The target was the reductase component of the FADH(2)-dependent resorcinol hydroxylase from Rhizobium sp.

Target sequence: MTSALFGLNNLAPEGVGQNFRTTMRRFPATVTVITACATGDQRDHGMTVTAVTSVSMEPPSLLVCLNNRTFLHELLLCRPDFIVNVLTQDQIALSDAFSGKVSPEERFRNGEWQRHDNGVLYLPTAHAAIACRRVAAMPYGTHTVFIGQVVSADVSETTRPLLYENAQYCAASPAGLSA

Starting minibinder sequence: MSSEERLRKVYKEIVKDAKEKYKDLDLKPAEHPDGYILIGGTKNGKIMAILFTVSLKDPDKFIVLWDGDEKTVDEDKMKEEADKILDKFKKEAS

Predicted structure:
């Protein structure tokens, strides 16, 4: 039977959307700030994003999934260069700033931002900085999936990434440690 | 007239003319903190956007940006650049 069999997933019982939202909130996610620059005269943008994951190793690539209402989504359609800044556990204030708690004009005042060769600002103090070029964009529903080919990647050996789960910043602990 | 007012006026003319000329691209205007964006796409799912903004380096010039290709142009060349981009996108997306 074809994909239309029964239609159980599209029978969207009342509450499926809310159940899914609740489910995804309990998905621990690495906190990133994605940075971009509109033009060569340094119109800088950044936004806190958790919807990032690896794709291929040949070529090295990742995806980011952005809400179509965001300015970052529109910017990545015009210019492909962006950087994924994976935050450390002591960078909660930066995560909050780029989540909308600080105005766009003031967000870059905090942090030790530097200019990457691709013209985009990045955090050398982040847990990781992954410079990417967008090579594909796939709109779906309210979001667009962007495939980024990795141009460079650096990770700190001495820091731990900031996580987010159930509306709380958190950290991972190794599984199987003795009680 | 300020550079921003000139940009907005030219952008509106570009959008109007482009929607008529490129009906198959489902063109949509959008405002952005950095300027004005024209979003287009094909039925097979290819999507593009053009950013129009003022130049911060030369206040009498404007920027037309597509896919990282940034052109700094006079006001009266902005429509020509947009048409070149849209023609190229249609050709590559076919």
């Amino acid at each position: 039977m074809t994909s239309a069999l029964f239609g159980l997933n599209n029978l969207a019982p009342e509450g499926v959307g809310q159940n899914f939202r609740t489910t995804m909130r309990r998905f621990p996610a690495t906190v990133t700030v994605i940075t971009a620059c509109a033009t060569g005269d340094q119109r800088d943008h950044g936004m806190t994003v958790t919807a990032v994951t690896s794709v291929s190793m040949e070529p090295p690539s990742l995806l980011v999934c952005l809400n179509n209402r965001t300015f970052l989504h529109e910017l990545l359609l015009c210019r492909p260069d962006f950087i994924v800044n994976v935050l450390t556990q002591d960078q909660i204030a930066l995560s909050d700033a780029f989540s909308g708690k600080v105005s766009p004009e003031e967000r870059f005042r905090n942090g030790e931002w530097q200019r990457h060769d691709n013209g985009v600002l990045y955090l050398p103090t982040a847990h990781a900085a992954i410079a990417c070029r967008r090579v594909a964009a796939m709109p779906y529903g309210t979001h667009t999936v962007f495939i980024g080919q990795v141009v460079s990647a650096d990770v700190s050996e001495t820091t731990r990434p900031l996580l987010y789960e159930n509306a709380q910043y958190c950290a991972a602990s190794p599984a199987g440690l003795s009680a | 007239m300020s550079s921003e007012e000139r940009l907005r006026k030219v952008y509106k003319e570009i959008v109007k003319d482009a929607k008529e000329k490129y009906k198959d691209l489902d063109l949509k205007p959008a405002e952005h903190p950095d300027g004005y964006i024209l979003i287009g796409g094909t039925k097979n799912g290819k999507i593009m956007a053009i950013l129009f903004t003022v130049s911060l380096k030369d206040p009498d010039k404007f920027i037309v940006l597509w896919d990282g290709d940034e052109k700094t142009v006079d006001e009266d060349k902005m429509k020509e650049e947009a048409d070149k981009i849209l023609d190229k996108f249609k050709k590559e997306a076919s």

All structures and effects described here were computed, not measured.

Compared with the starting design, the binder carrying D34E/I39N/T53V/L56K showed a gain in predicted affinity. Its new Asn39 hydrogen-bonded to target Glu74, while Glu34 lay against target Phe71 instead of Ala38, Arg43 and His45. Binder Val53 touched target Arg43 without threonine's hydrogen bond, and Lys56 kept leucine's contacts. No single change could be credited. This variant became the template, the best design so far and the base for further changes.

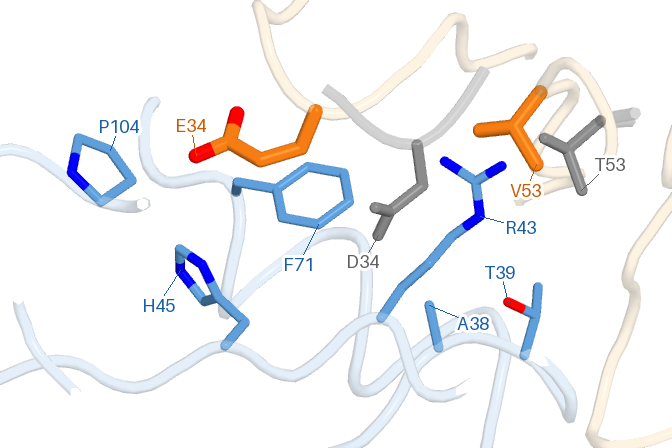
D34E and T53V near target His45, Phe71 and Arg43, with old side chains in gray, new ones in orange and target residues in blue. The close-ups each come from a single predicted structure, whose polar contacts are dashed; only those that persist from model to model count as bonds in the text.

The H32E/E34W/I37R/E70T substitutions sharply reduced predicted affinity. In the template, His32, Glu34 and Ile37 gathered around target Phe71, and Glu70 hydrogen-bonded to the backbone of target Gly40. The variant could not be placed reliably on the target, so its contacts offered no explanation, and it was dropped.

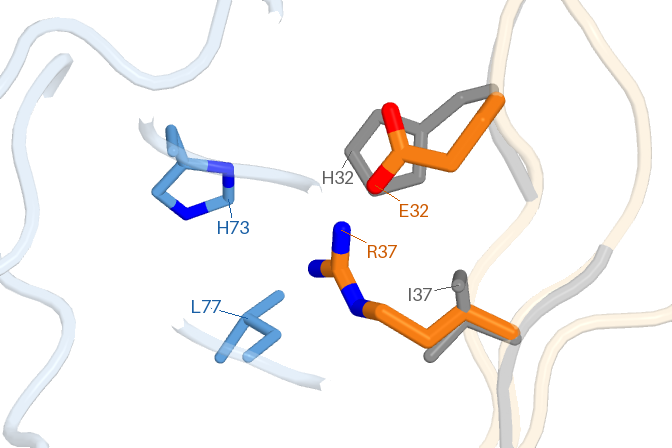
I37R and H32E with target His73 and Leu77, the old binder overlaid on the new pose.

The H32F variant was predicted to bind more tightly than the template. On the binder's first strand, His32 had touched target Phe71 and Glu74. Phenylalanine kept both and also reached Arg69 and Thr70, while binder Glu34 gained a hydrogen bond to target His45. The larger, more hydrophobic ring probably covered this junction of loop and helix better. The change was carried forward.

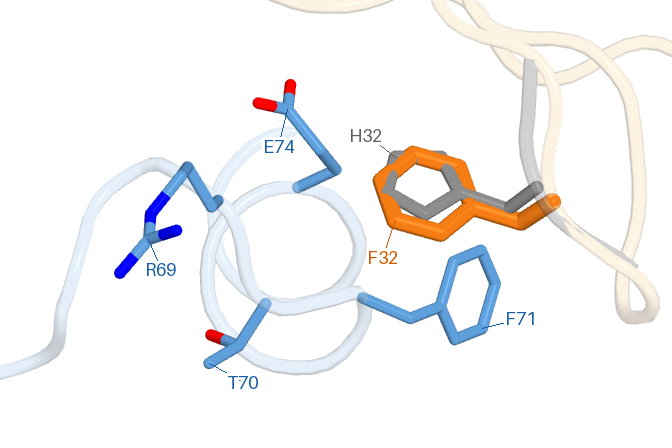
H32F beside target Arg69, Thr70, Phe71 and Glu74.

Relative to the new template, the binder carrying F32E/E34D/N39I/W66N showed a large loss of predicted affinity. Its Glu32 no longer reached target Arg69 or Thr70 and put a negative charge near target Glu74, whose hydrogen bond to the binder was lost with Ile39. Binder Asp34 touched target His45 without hydrogen-bonding, and position 66 stayed peripheral. Poorer surroundings for target Glu74 plausibly contributed, and the template was kept.

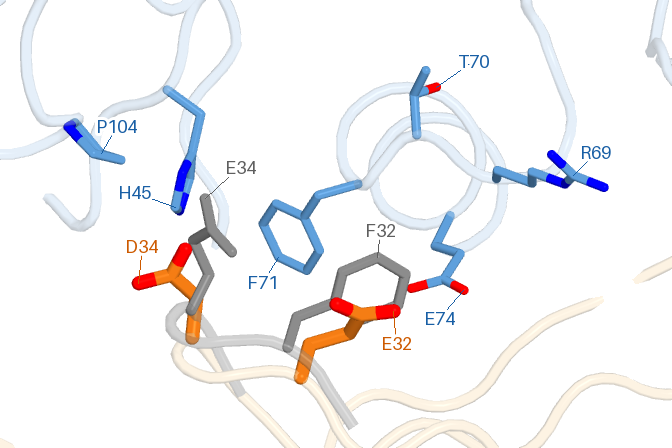
F32E and E34D near target His45, Phe71 and Glu74.

The A30K/F32H substitutions were about neutral for predicted affinity and were not adopted. Binder His32 touched only target Phe71. Lys30, replacing an alanine with no lasting contact, formed a salt bridge with target Glu74 and a hydrogen bond to the backbone of target Asn68. These polar contacts may have offset the loss of phenylalanine.

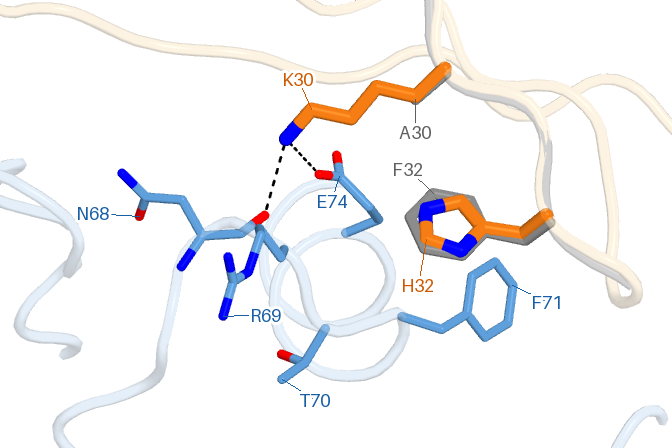
F32H and A30K near target Asn68, Phe71 and Glu74.

The N39M/I47M/G68Q/E70N variant was predicted to bind far less tightly than the template. All four replaced residues had engaged the target: Asn39 at Glu74, Ile47 at the hydrophobic patch of Leu77, Ala137 and Pro139, Gly68 at the Cys78 backbone, and Glu70 at Thr39, Gly40 and Arg79. The modelled complex was too uncertain to show which loss mattered, and the template stood.

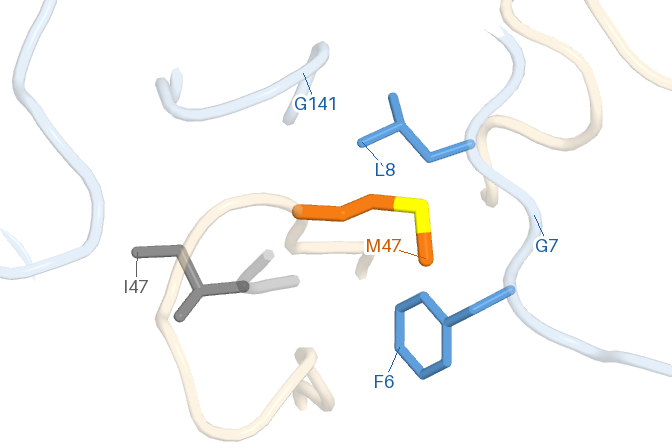
I47M with target Phe6, Gly7, Leu8 and Gly141, the old binder superimposed on the new pose.

Compared with the template, the binder carrying V53T showed essentially no change in predicted affinity. The restored threonine hydrogen-bonded to target Arg43, while binder Ile37 and Leu51 lost contact with target Phe71. Both similarly shaped side chains rested against the arginine, and the hydroxyl apparently brought no net benefit. Valine stayed.

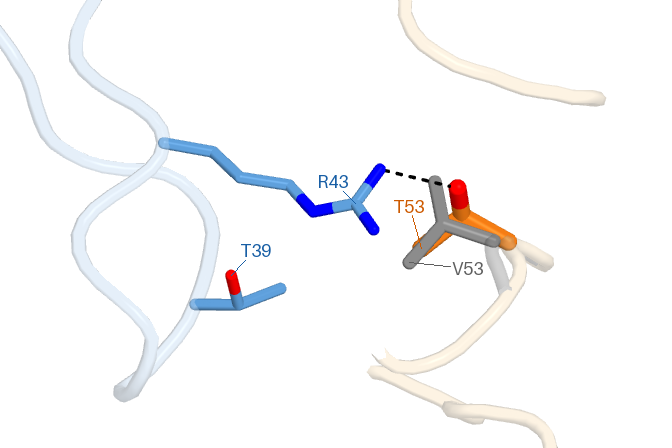
V53T beside target Thr39 and Arg43.

The P33D substitution was roughly neutral for predicted affinity and was not kept. Neither residue made a lasting target contact from this binder loop, which probably explained the tolerance. Neighbouring Glu34 lost its hydrogen bond to target His45 at no evident cost.

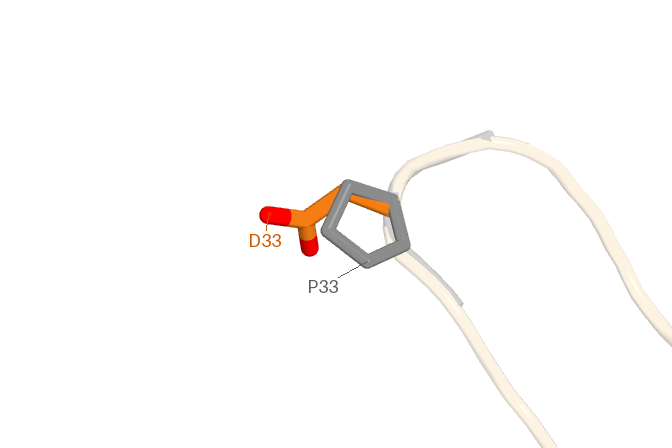
P33D, with no target residue near enough to be drawn.

The A30K/V53F variant was predicted to bind about as tightly as the template. Binder Lys30 again bonded to target Asn68 and Glu74, and Phe53 reached target Ala38 and Thr39 as well as valine's partner, Arg43. The structure did not explain why these added contacts brought no gain, and the template was retained.

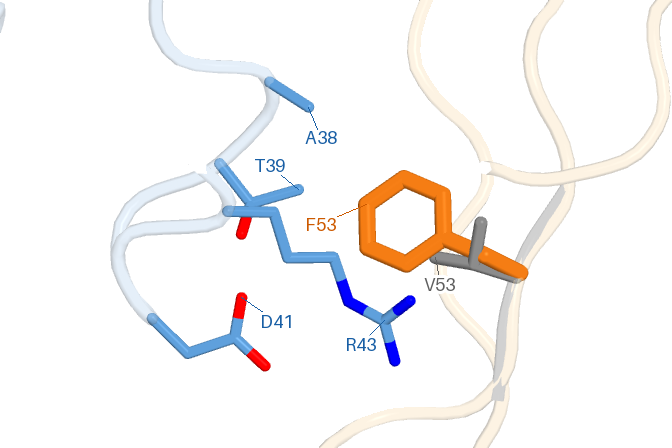
V53F among target Ala38, Thr39, Asp41 and Arg43.

Against the template, the binder carrying I37V/L65V showed a slight gain in predicted affinity. Its Val37 kept target Glu74 but let go of Phe71, and its Val65 kept target Cys78 while exchanging Ala38 for Arg79. Valine favors strands, and the shorter side chains may have let the sheet settle a little better, though neither change was tested alone. This variant became the template.

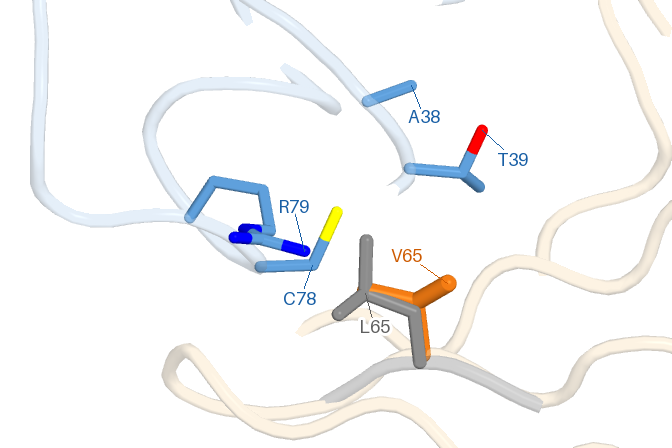
L65V near target Ala38, Thr39, Cys78 and Arg79.

The G45Y substitution left predicted affinity about the same and was not carried forward. Binder Gly45 had only grazed target Ala137 and Pro139. Tyrosine lay against target Met1, Leu5, Phe6 and Pro139 and hydrogen-bonded to the Thr2 backbone. Most of these partners were near the target's N-terminus, which may have been too mobile to reward contact.

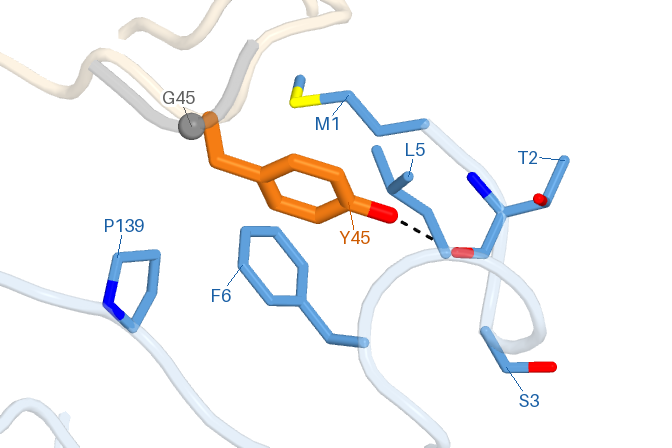
G45Y among target Met1, Thr2, Leu5, Phe6 and Pro139.

The K43I/S55D/K56Q/W66I variant was predicted to bind less tightly than the template. Binder Asp55 hydrogen-bonded to target Gln42, and the backbone bond from position 56 moved there from target Asp41. Binder positions 43 and 66 had little contact before or after. Elsewhere, binder Asn39 lost its bond to target Glu74, and Ile47 left target Ala137 and Pro139, suggesting that the binder had shifted unfavorably. The changes were discarded.

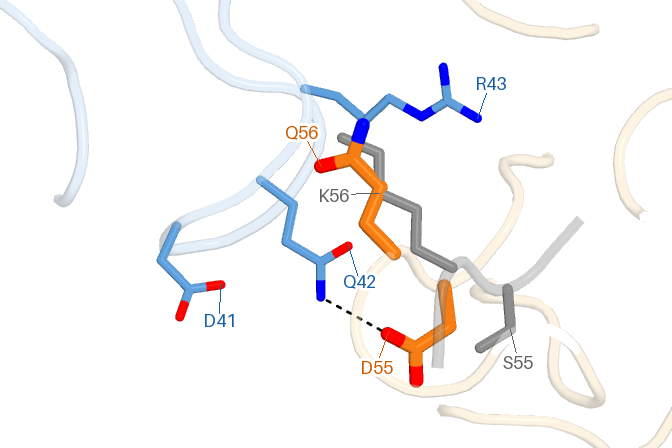
K56Q and S55D beside target Asp41, Gln42 and Arg43.

In comparison with the template, the binder carrying T42S/A49V/L51M/K56A showed a large loss of predicted affinity. Its Val49 added contact with target Cys78 and its Met51 with target Glu74 and Leu75, while Ala56 lost target Arg43 and Ser42 made no lasting contact. The backbone hydrogen bond between binder Asp67 and target Cys78 also disappeared. The new side chains may have crowded the target helix, and the variant was set aside.

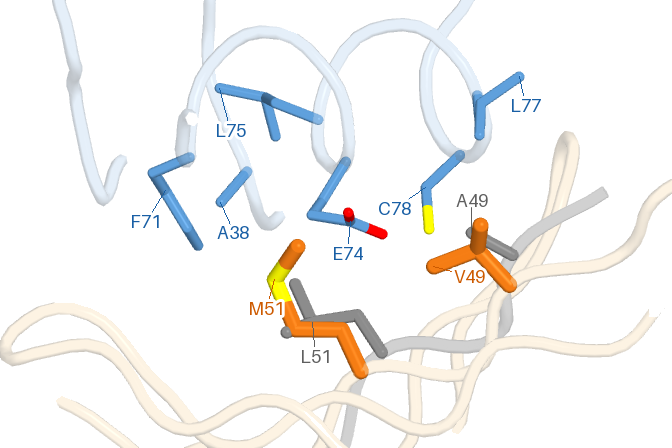
L51M and A49V against target Phe71, Glu74, Leu75, Leu77 and Cys78.

The K28I/A49H/V53D/V54W substitutions greatly reduced predicted affinity and were not adopted. Binder His49 touched target Cys78 as well as alanine's partner, Leu77, while nearby binder Ile47 lost target Leu77 and Ala137. Binder Asp53 formed a salt bridge with target Arg43, Trp54 preserved the backbone bond to it, and Ile28 stayed out of contact. Crowding at binder position 49 was again plausible but not isolated.

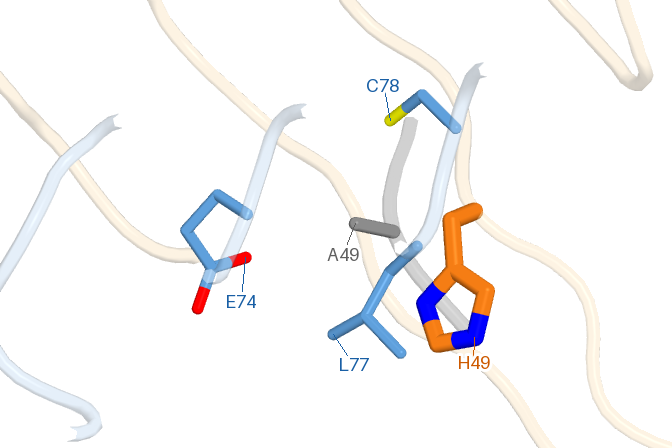
A49H beside target Glu74, Leu77 and Cys78.

The best design overall carried H32F/D34E/I37V/I39N/T53V/L56K/L65V. Its interface was modelled with confidence, and it was predicted to bind far more tightly than the starting design.

Final sequence: MSSEERLRKVYKEIVKDAKEKYKDLDLKPAEFPEGYVLNGGTKNGKIMAILFVVSKKDPDKFIVVWDGDEKTVDEDKMKEEADKILDKFKKEAS

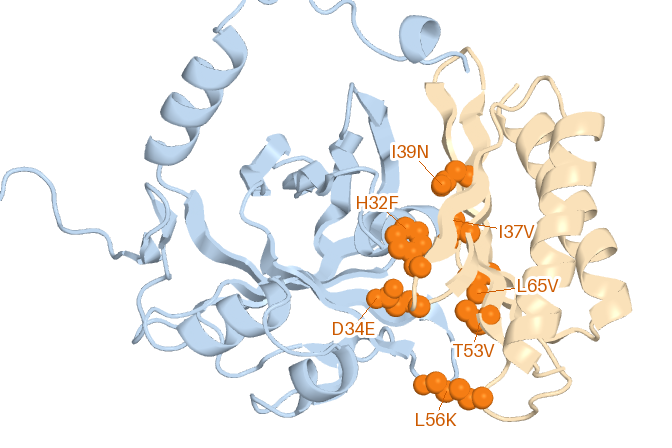
The final complex, with the target in pale blue, the binder in pale orange and the side chains that differ from the start as orange spheres.

The predictions favored a binder that covered the target's helical face from Phe71 to Cys78. Phenylalanine at binder position 32 was the only improvement traced to a single change. The favored design also offered Asn39 as a hydrogen-bond partner for target Glu74, valines at 37 and 65, and a hydrophobic strand of Ile47, Ala49 and Leu51. Its backbone bonded to target Arg43 and Asp41 from positions 54 and 56, and to target Cys78 from 67 and 68, while its acidic Asp67 and Glu70 paired with target Arg134 and Arg79. Valine and threonine served about equally at binder position 53, and added contacts from positions 30 and 45 brought no net gain.

The predictions argued against glutamate at binder position 32, residues larger than alanine at 49, reworking the loop at 55 and 56, and replacing Asn39, Ile47, Gly68 and Glu70 together, although each of these cautions came from variants with several changes.